# Substitutions in a minibinder against RsfS

The target is the ribosomal silencing factor RsfS from Alphaproteobacteria, a member of a protein family that keeps ribosomal subunits from joining.

Target sequence: MAATAATSKAKEAPEKDPGTSEELLARIVEFLESEKAEELVQIDLRGHSEIADYMVICSGRSTRQVTALAEKLTEMIKLEFGRFAKIEGKSQGDWVLIDTGDVIVHIFRPEVREFYQLEKMWLPSGDTEAG

Starting minibinder, 94 residues: HELSGGEFYRLAMERAEGLSPEQVVILARAAMLHDVKEIHPEEKLETVSSIDEALGMTADEFLAFIREQAKKVSPDVSRLLEILALLGEFLFAQ

Structure prediction before any mutation:
Amino acid sequence: MAATAATSKAKEAPEKDPGTSEELLARIVEFLESEKAEELVQIDLRGHSEIADYMVICSGRSTRQVTALAEKLTEMIKLEFGRFAKIEGKSQGDWVLIDTGDVIVHIFRPEVREFYQLEKMWLPSGDTEAG
Amino acid sequence: HELSGGEFYRLAMERAEGLSPEQVVILARAAMLHDVKEIHPEEKLETVSSIDEALGMTADEFLAFIREQAKKVSPDVSRLLEILALLGEFLFAQ
């Protein structure tokens, strides 16, 4: 696979089209759903923060699924967009962060995510992904 | 001995009944900061050692604490800390 020679071009785009942040977001969401990630939420950060354009939050049912989702997602992004994503997470796989630059993905175990969702249960806001 | 991120998280779950939603978010951010320290021990991150210390801060004070840590670390870890600040801000505001 000749894509490995692209490291000499690291300052700009790799050989593949890195896509817009909207294209990347759509593909990430599609991929995570196809891999059975649960309770997926998309957050538009534009106008709120400069760190990224979008944030995605989802759940994996086990530490193994959380880790597998993260690894598969990173590989898909490299193969299809030529982007090098960074994976950050606990050794136990309770929460993993995948940073693609434009889109930041968080994958949680359900019990860890339930902890962070306590505020949502007290605040009646629209849940766009649940319908 | 300092609490791990998992230990902080578990203690926060036990205490959540008596805490405001804002206090729960602060504890969640503190737990995530402990996780980052475990992942990047070479950065010598300063974390919040106890539940009471974390709850003694306002949301703005805790954000400033995270941002001061971000100035002391590599660019990659600094970006991670800013992401954690943002995630907590989103959860807190909503």

The site spans a β-sheet and neighbouring loops and helices. On the target, it includes nonpolar I51, W95 and L97, charged K86, E88 and D99, and the helical aromatic pair F115 and Y116. The binder meets this surface with helices 1, 2 and 5.

All structures and binding effects described here are computed, and none is measured. Each trial modifies the current lead, meaning the best design so far, and its substitutions are carried forward only where stated. Residues belong to the binder unless identified as the target's.

## Trial 1: D76N/L80E

For binding to the target, D76N/L80E is predicted to be detrimental. In helix 5, D76 forms a salt bridge with target K86, and L80 rests against target E88. The variant cannot be placed reliably. Losing a charge pair and bringing two acids together are both plausible causes.

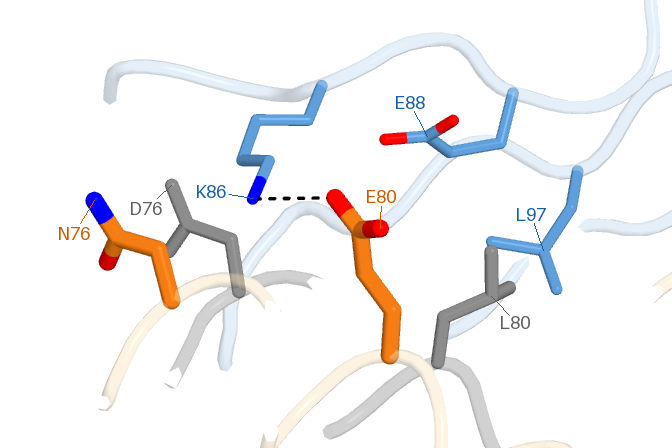
D76N and L80E near target K86, E88 and L97, with old side chains gray, new ones orange and target residues blue. Throughout, dashed lines are the polar contacts of just the one model drawn; a bond that most other predictions lack is treated as absent in the text.

## Trial 2: A28V/R79L/F90K/F92R

With A28V/R79L/F90K/F92R included, the binder is expected to fall far short of the current lead. R79 normally pairs with target D99 and hydrogen-bonds to the backbone of target I51 and G101, neither of which leucine can do. A28 and F90 contact target Y116 and I43, respectively, while F92 is peripheral. No dependable complex emerges, and any of the four substitutions could contribute.

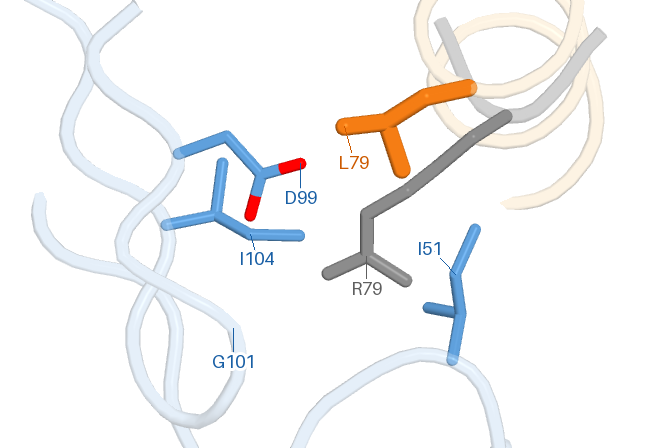
R79L, with the variant laid onto the earlier design's pose, beside target I51, D99 and G101.

## Trial 3: V24R

Per the model, V24R probably does not alter affinity appreciably. V24 in helix 2 lies against target F115. With arginine, the binder shifts and the longer side chain only grazes target Q117, E119 and M121, apparently with no net benefit.

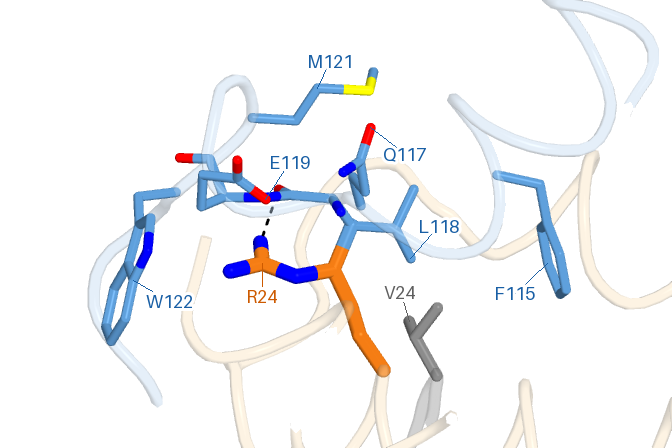
V24R among target F115, Q117, E119 and M121.

## Trial 4: I39F/R79A/F92M/Q94M

Versus the current lead, I39F/R79A/F92M/Q94M is predicted to bind worse. I39 contacts target G89, whereas F92 and Q94 have little or no contact to lose. The variant's placement is uncertain. Removal of the R79 polar network is a likely cost, although it is not isolated here.

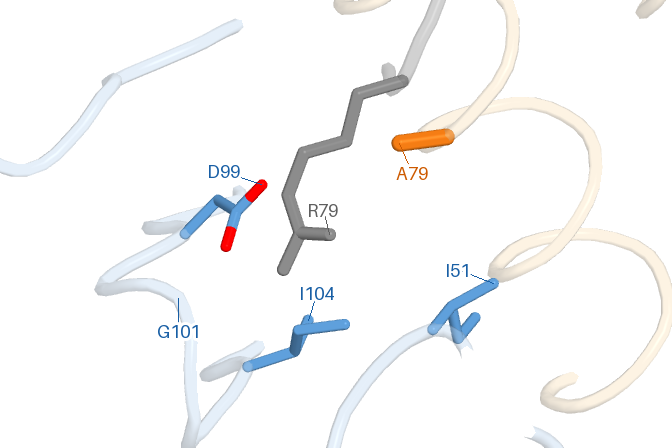
R79A beside target I51, D99, G101 and I104.

## Trial 5: Y9F/V24R/I39E/F90I

Under Y9F/V24R/I39E/F90I, interaction with the target is predicted to be favoured, and this variant becomes the current lead. The binder settles into a shifted position. Without its hydroxyl, residue 9 in helix 1 gives up hydrogen bonds to the backbone of target E111 and V112, but its ring now fits against target E111, V112, F115 and Y116. R24 lies along target F115 and hydrogen-bonds to its backbone.

Residue 39 trades packing at target G89 for glancing contacts, and residue 90 moves from target I43 to W122. No single substitution can take the credit. Since V24R alone is neutral, any benefit from it seems to depend on the others.

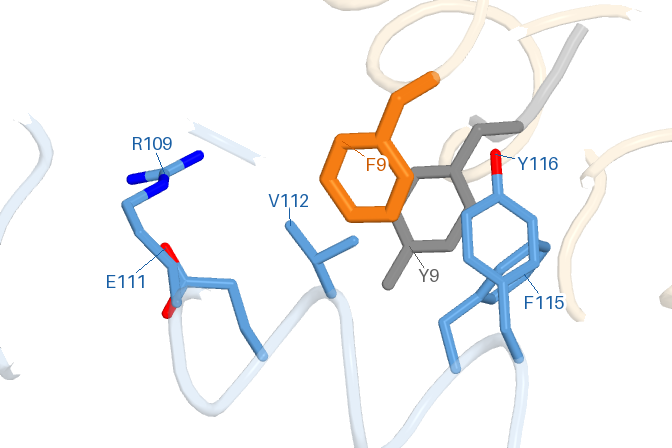
Y9F beside target E111, V112, F115 and Y116.

## Trial 6: F9M/L19I/R24L/L27M

For modelled binding, F9M/L19I/R24L/L27M is detrimental. Of the ring's former partners, M9 keeps only target Y116. L24 still meets target F115 but lacks the hydrogen bond, and residues 19 and 27 lose steady contact. Together these changes appear to loosen the hold on the target's aromatic pair.

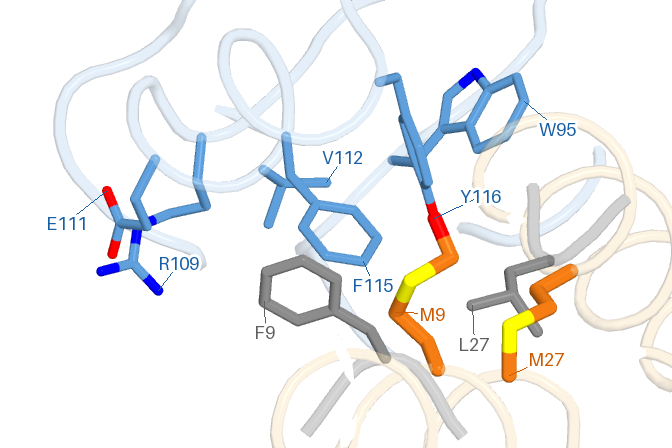
F9M and L27M near target W95, V112, F115 and Y116.

## Trial 7: D76E

With D76E included, the binder is expected to track the current lead closely. Glutamate keeps the salt bridge to target K86, though it loses the accompanying packing. This suggests that either length of acid serves here.

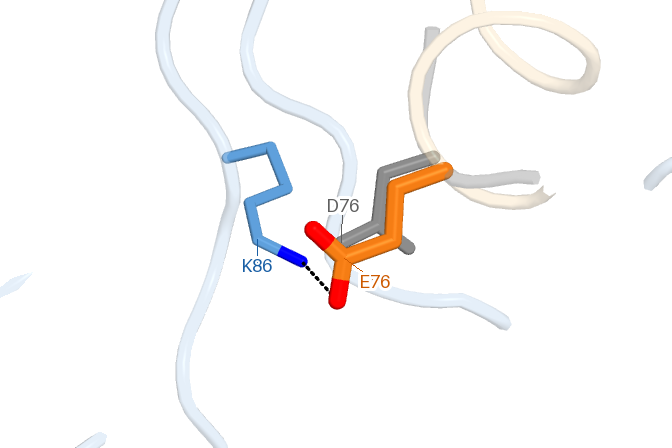
D76E beside target K86.

## Trial 8: A12W/R24I

Per the model, A12W/R24I probably lowers affinity. Both positions still contact target F115, but the backbone hydrogen bond disappears and the binder shifts, perhaps to accommodate tryptophan in helix 1. New contacts elsewhere, with target E88, S91 and F108, evidently do not compensate.

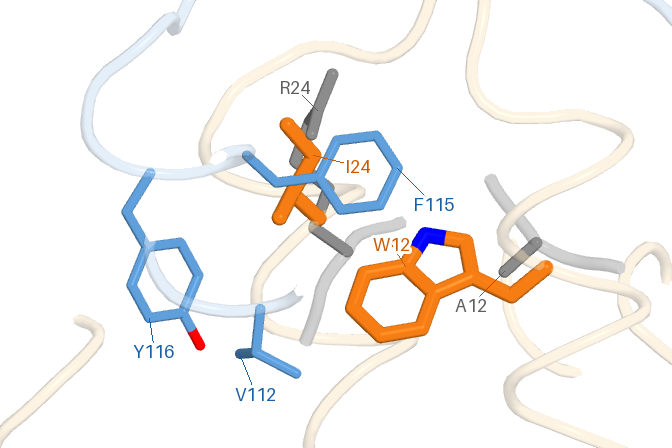
A12W and R24I near target V112, F115 and Y116.

## Trial 9: G6Q/A12L/R24I/R79F

Versus the current lead, G6Q/A12L/R24I/R79F binds far worse in the prediction. G6 only brushes the target, but A12 sits against target F115, and both arginines donate hydrogen bonds to the target backbone. Their nonpolar replacements cannot do so, and F79 cannot pair with target D99. These losses may explain why no reliable arrangement is found.

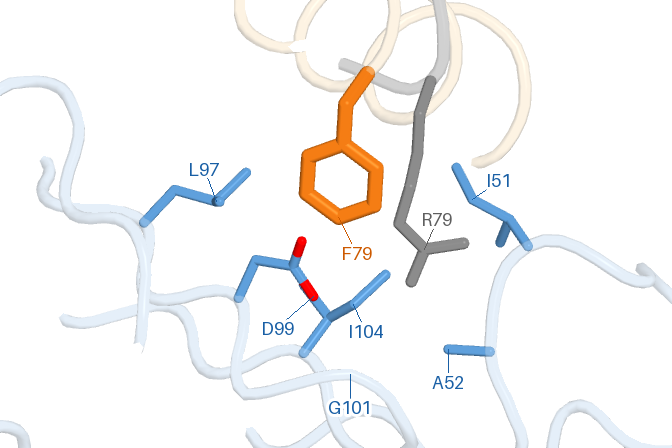
R79F among target I51, L97, D99 and G101.

## Trial 10: A28I

Under A28I, the computed interaction is strongly disfavoured. The methyl group of A28, in helix 2, tucks against target W95 and Y116. With isoleucine, the binder has no well-defined placement. A side chain that branches right beside the backbone probably cannot fit this close approach.

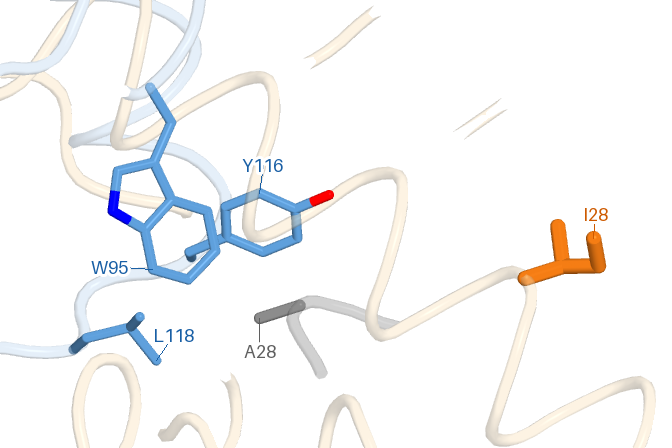
A28I, with the variant laid onto the earlier design's pose, beside target W95, Y116 and L118.

## Trial 11: R24I/M32V

For binding to the target, R24I/M32V is predicted to be detrimental. I24 loses the hydrogen bond and merely skims target F115 and Q117. Further along helix 2, M32 spans target E88 and W95, whereas the shorter valine reaches only the tryptophan. Reduced reach at either position could be responsible.

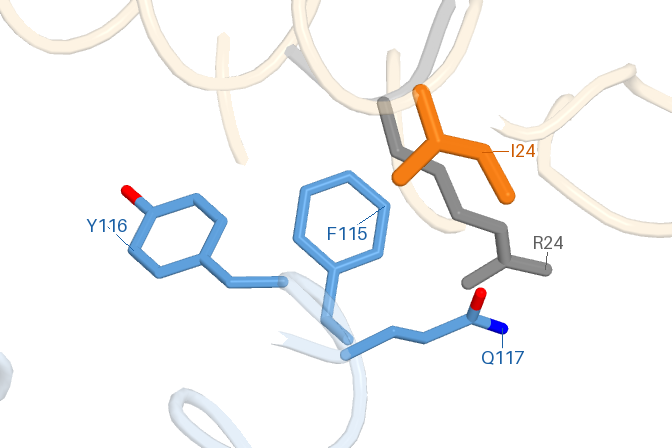
R24I beside target F115, Y116 and Q117.

## Trial 12: A28Y/D76P

With A28Y/D76P included, the binder is expected to underperform the current lead. Residue 28 keeps target Y116 but exchanges target W95 for F108, while proline removes the salt bridge to target K86. Tyrosine permits a defined complex where isoleucine does not, so shape may matter at position 28 as well as size. Either substitution could carry the penalty.

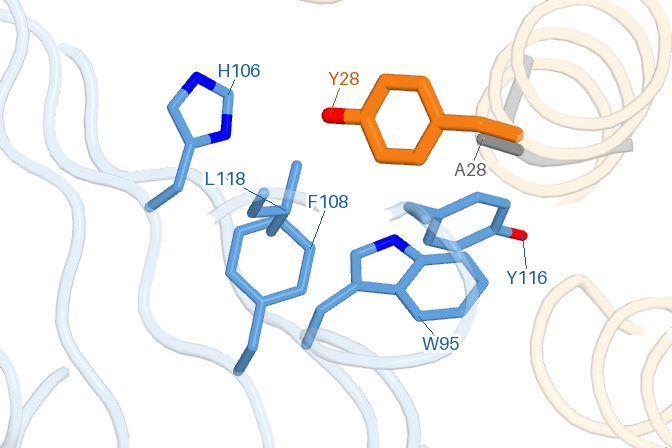
A28Y among target W95, F108 and Y116.

## Trial 13: L80T

Per the model, L80T probably boosts affinity, and it joins the current lead. Threonine rests against target E88 as leucine does, and V36 now reaches that glutamate too. A smaller, polar side chain may suit the acidic neighbour while letting helix 2 approach, although no new hydrogen bond appears.

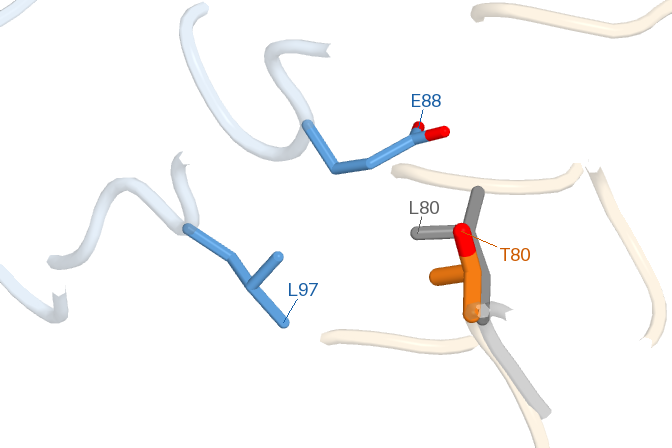
L80T beside target E88 and L97.

## Trial 14: R79Q

Versus the current lead, R79Q is predicted to bind worse. Glutamine still contacts target I51 and hydrogen-bonds to target D99, but the salt bridge and the bonds to the backbone of target I51 and G101 are gone. This trial isolates position 79 and suggests that polarity alone cannot replace arginine's charge, reach and multiple donors.

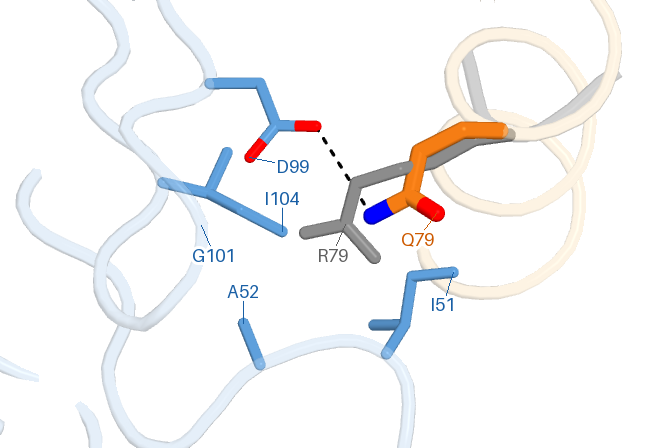
R79Q beside target I51, D99 and G101.

## Trial 15: M13A

Under M13A, the modelled interaction is disfavoured. Methionine extends from helix 1 onto target F115, which alanine scarcely reaches. I90 also loses contact with target M121. The long nonpolar side chain probably helps cover the aromatic ring and steady the binder.

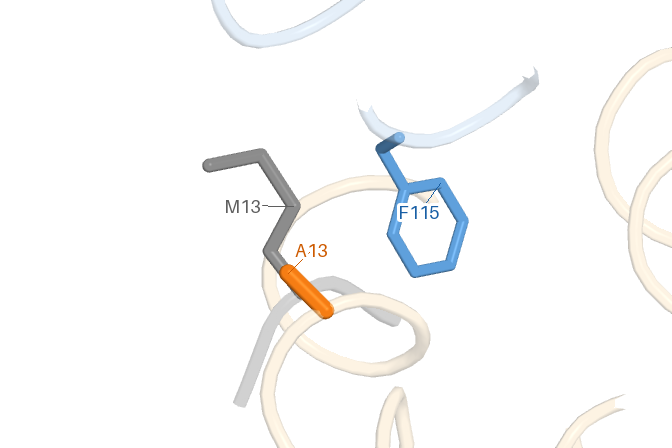
M13A beside target F115.

## Trial 16: G5I/L19A/E82A/F92W

For predicted binding, G5I/L19A/E82A/F92W is detrimental. I5 gains contact with target Q92, but the alanines withdraw loop residue 19 from target F115 and weaken residue 82's contact with target I51. Binder residue 92 stays off the interface.

Despite gains elsewhere, including a hydrogen bond from T80 to target E88, binder F9, A12 and R24 each lose an interaction with the target's aromatic pair. That erosion may outweigh the gains.

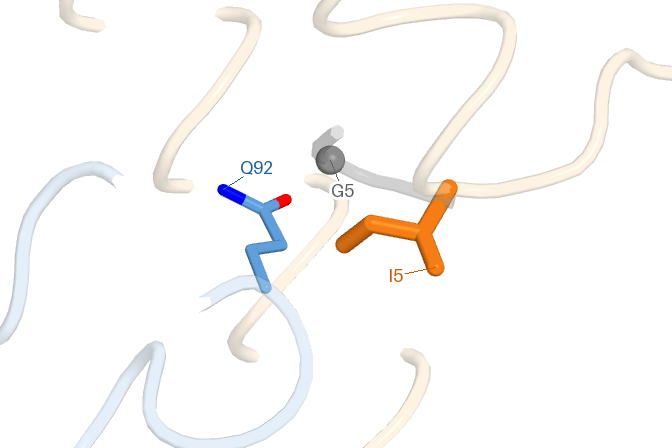
G5I beside target Q92, with the old binder laid onto the new pose.

## Trial 17: R29I/F92W

With R29I/F92W included, the binder is expected to outbind the current lead, and both substitutions are carried forward. R29 in helix 2 has no stable target contact, and I29 only brushes target W95. Residue 92 has none before or after. Elsewhere, Q94 gains target K120 and A28 loses target W95. These contacts do not explain the improvement or show which substitution supplies it.

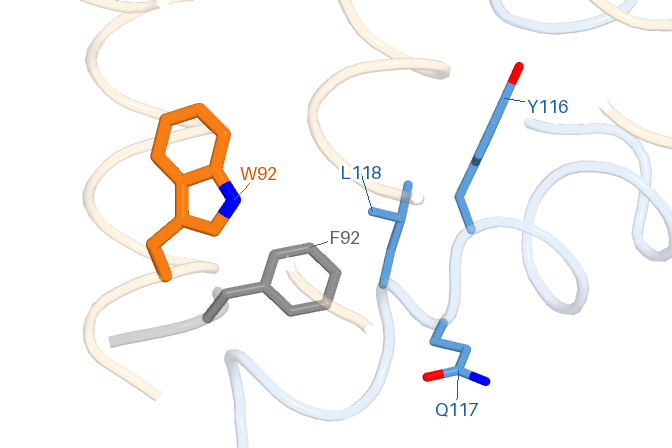
F92W shown with target Y116, Q117 and L118.

## Trial 18: E82Q

Per the model, E82Q probably leaves affinity about the same. Both side chains make only faint contact with target I51, so the charge seems unimportant here. L91 gains contact with target W122 as Q94 loses target K120, and the current lead is kept.

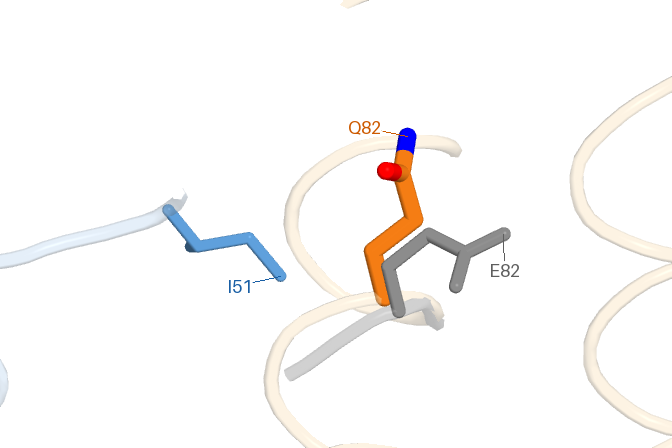
E82Q beside target I51.

## Trial 19: F9I/R24Y/T80K/L84Y

Versus the current lead, F9I/R24Y/T80K/L84Y is computed to bind worse. I9 retains target Y116 but loses target V112 and F115. Y24 packs more broadly than arginine, without its backbone hydrogen bond. K80 contacts target E88 and L97 but forms no salt bridge, and Y84 keeps leucine's partners, target W95 and L97. Helix 2 also loses contacts at target E88 and G89, so the penalty may have several sources.

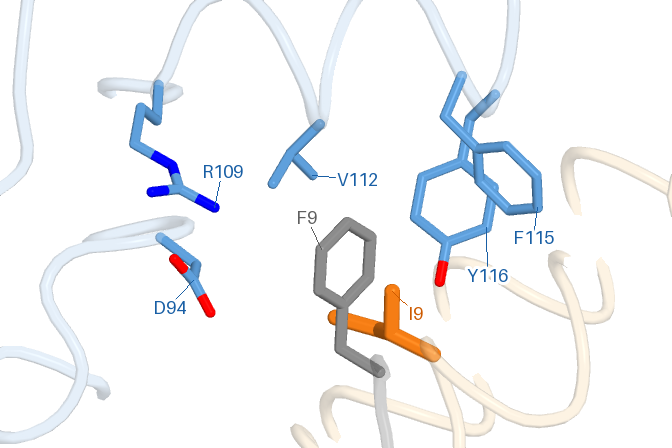
F9I near target V112, F115 and Y116.

## The final design: Y9F/V24R/R29I/I39E/L80T/F90I/F92W

The best design is that of trial 17, which includes the substitutions from trials 5 and 13. It is predicted to bind far better than the start, with a confidently modelled interface.

Final sequence: HELSGGEFFRLAMERAEGLSPEQRVILAIAAMLHDVKEEHPEEKLETVSSIDEALGMTADEFLAFIREQAKKVSPDVSRTLEILALLGEILWAQ

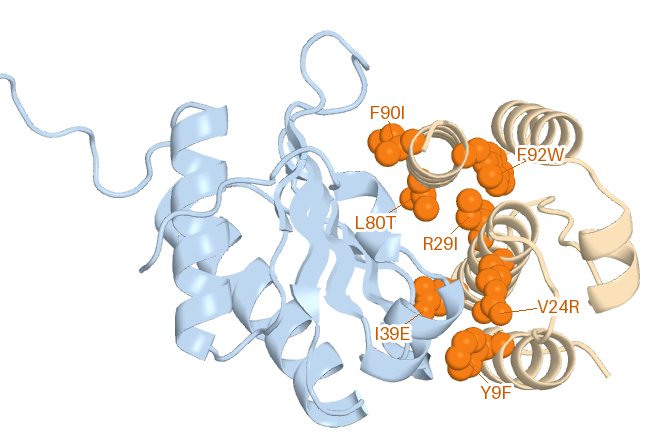
The final complex, with the target pale blue, the binder pale orange and side chains that differ from the start as orange spheres.

## What this target wants from a binder

The predictions favour nonpolar cover for target F115 and Y116, supplied by phenylalanine at 9, methionine at 13 and small alanines at 12, 16 and 28. They favour arginine at 79, which engages target D99 and the nearby backbone. In the final setting, arginine also appears to suit position 24, where it bonds to the backbone of target F115.

Beside target E88, threonine is preferred to leucine at 80, with M32, V36 and H40 completing the surroundings. Nonpolar residues at 83, 84, 86, 87, 90 and 91 line helix 5 against the target surface around I51, W95 and M121, although none is tested alone. I29 and W92 are favoured as a pair, for unclear reasons, and positions 76 and 82 tolerate conservative changes.

The clearest things to avoid are replacing R79, shortening M13 to alanine and placing a β-branched residue at 28. Combined substitutions also argue, less directly, against aliphatic residues at 9, bulk at 12, nonpolar replacements for R24 and either charge at 80.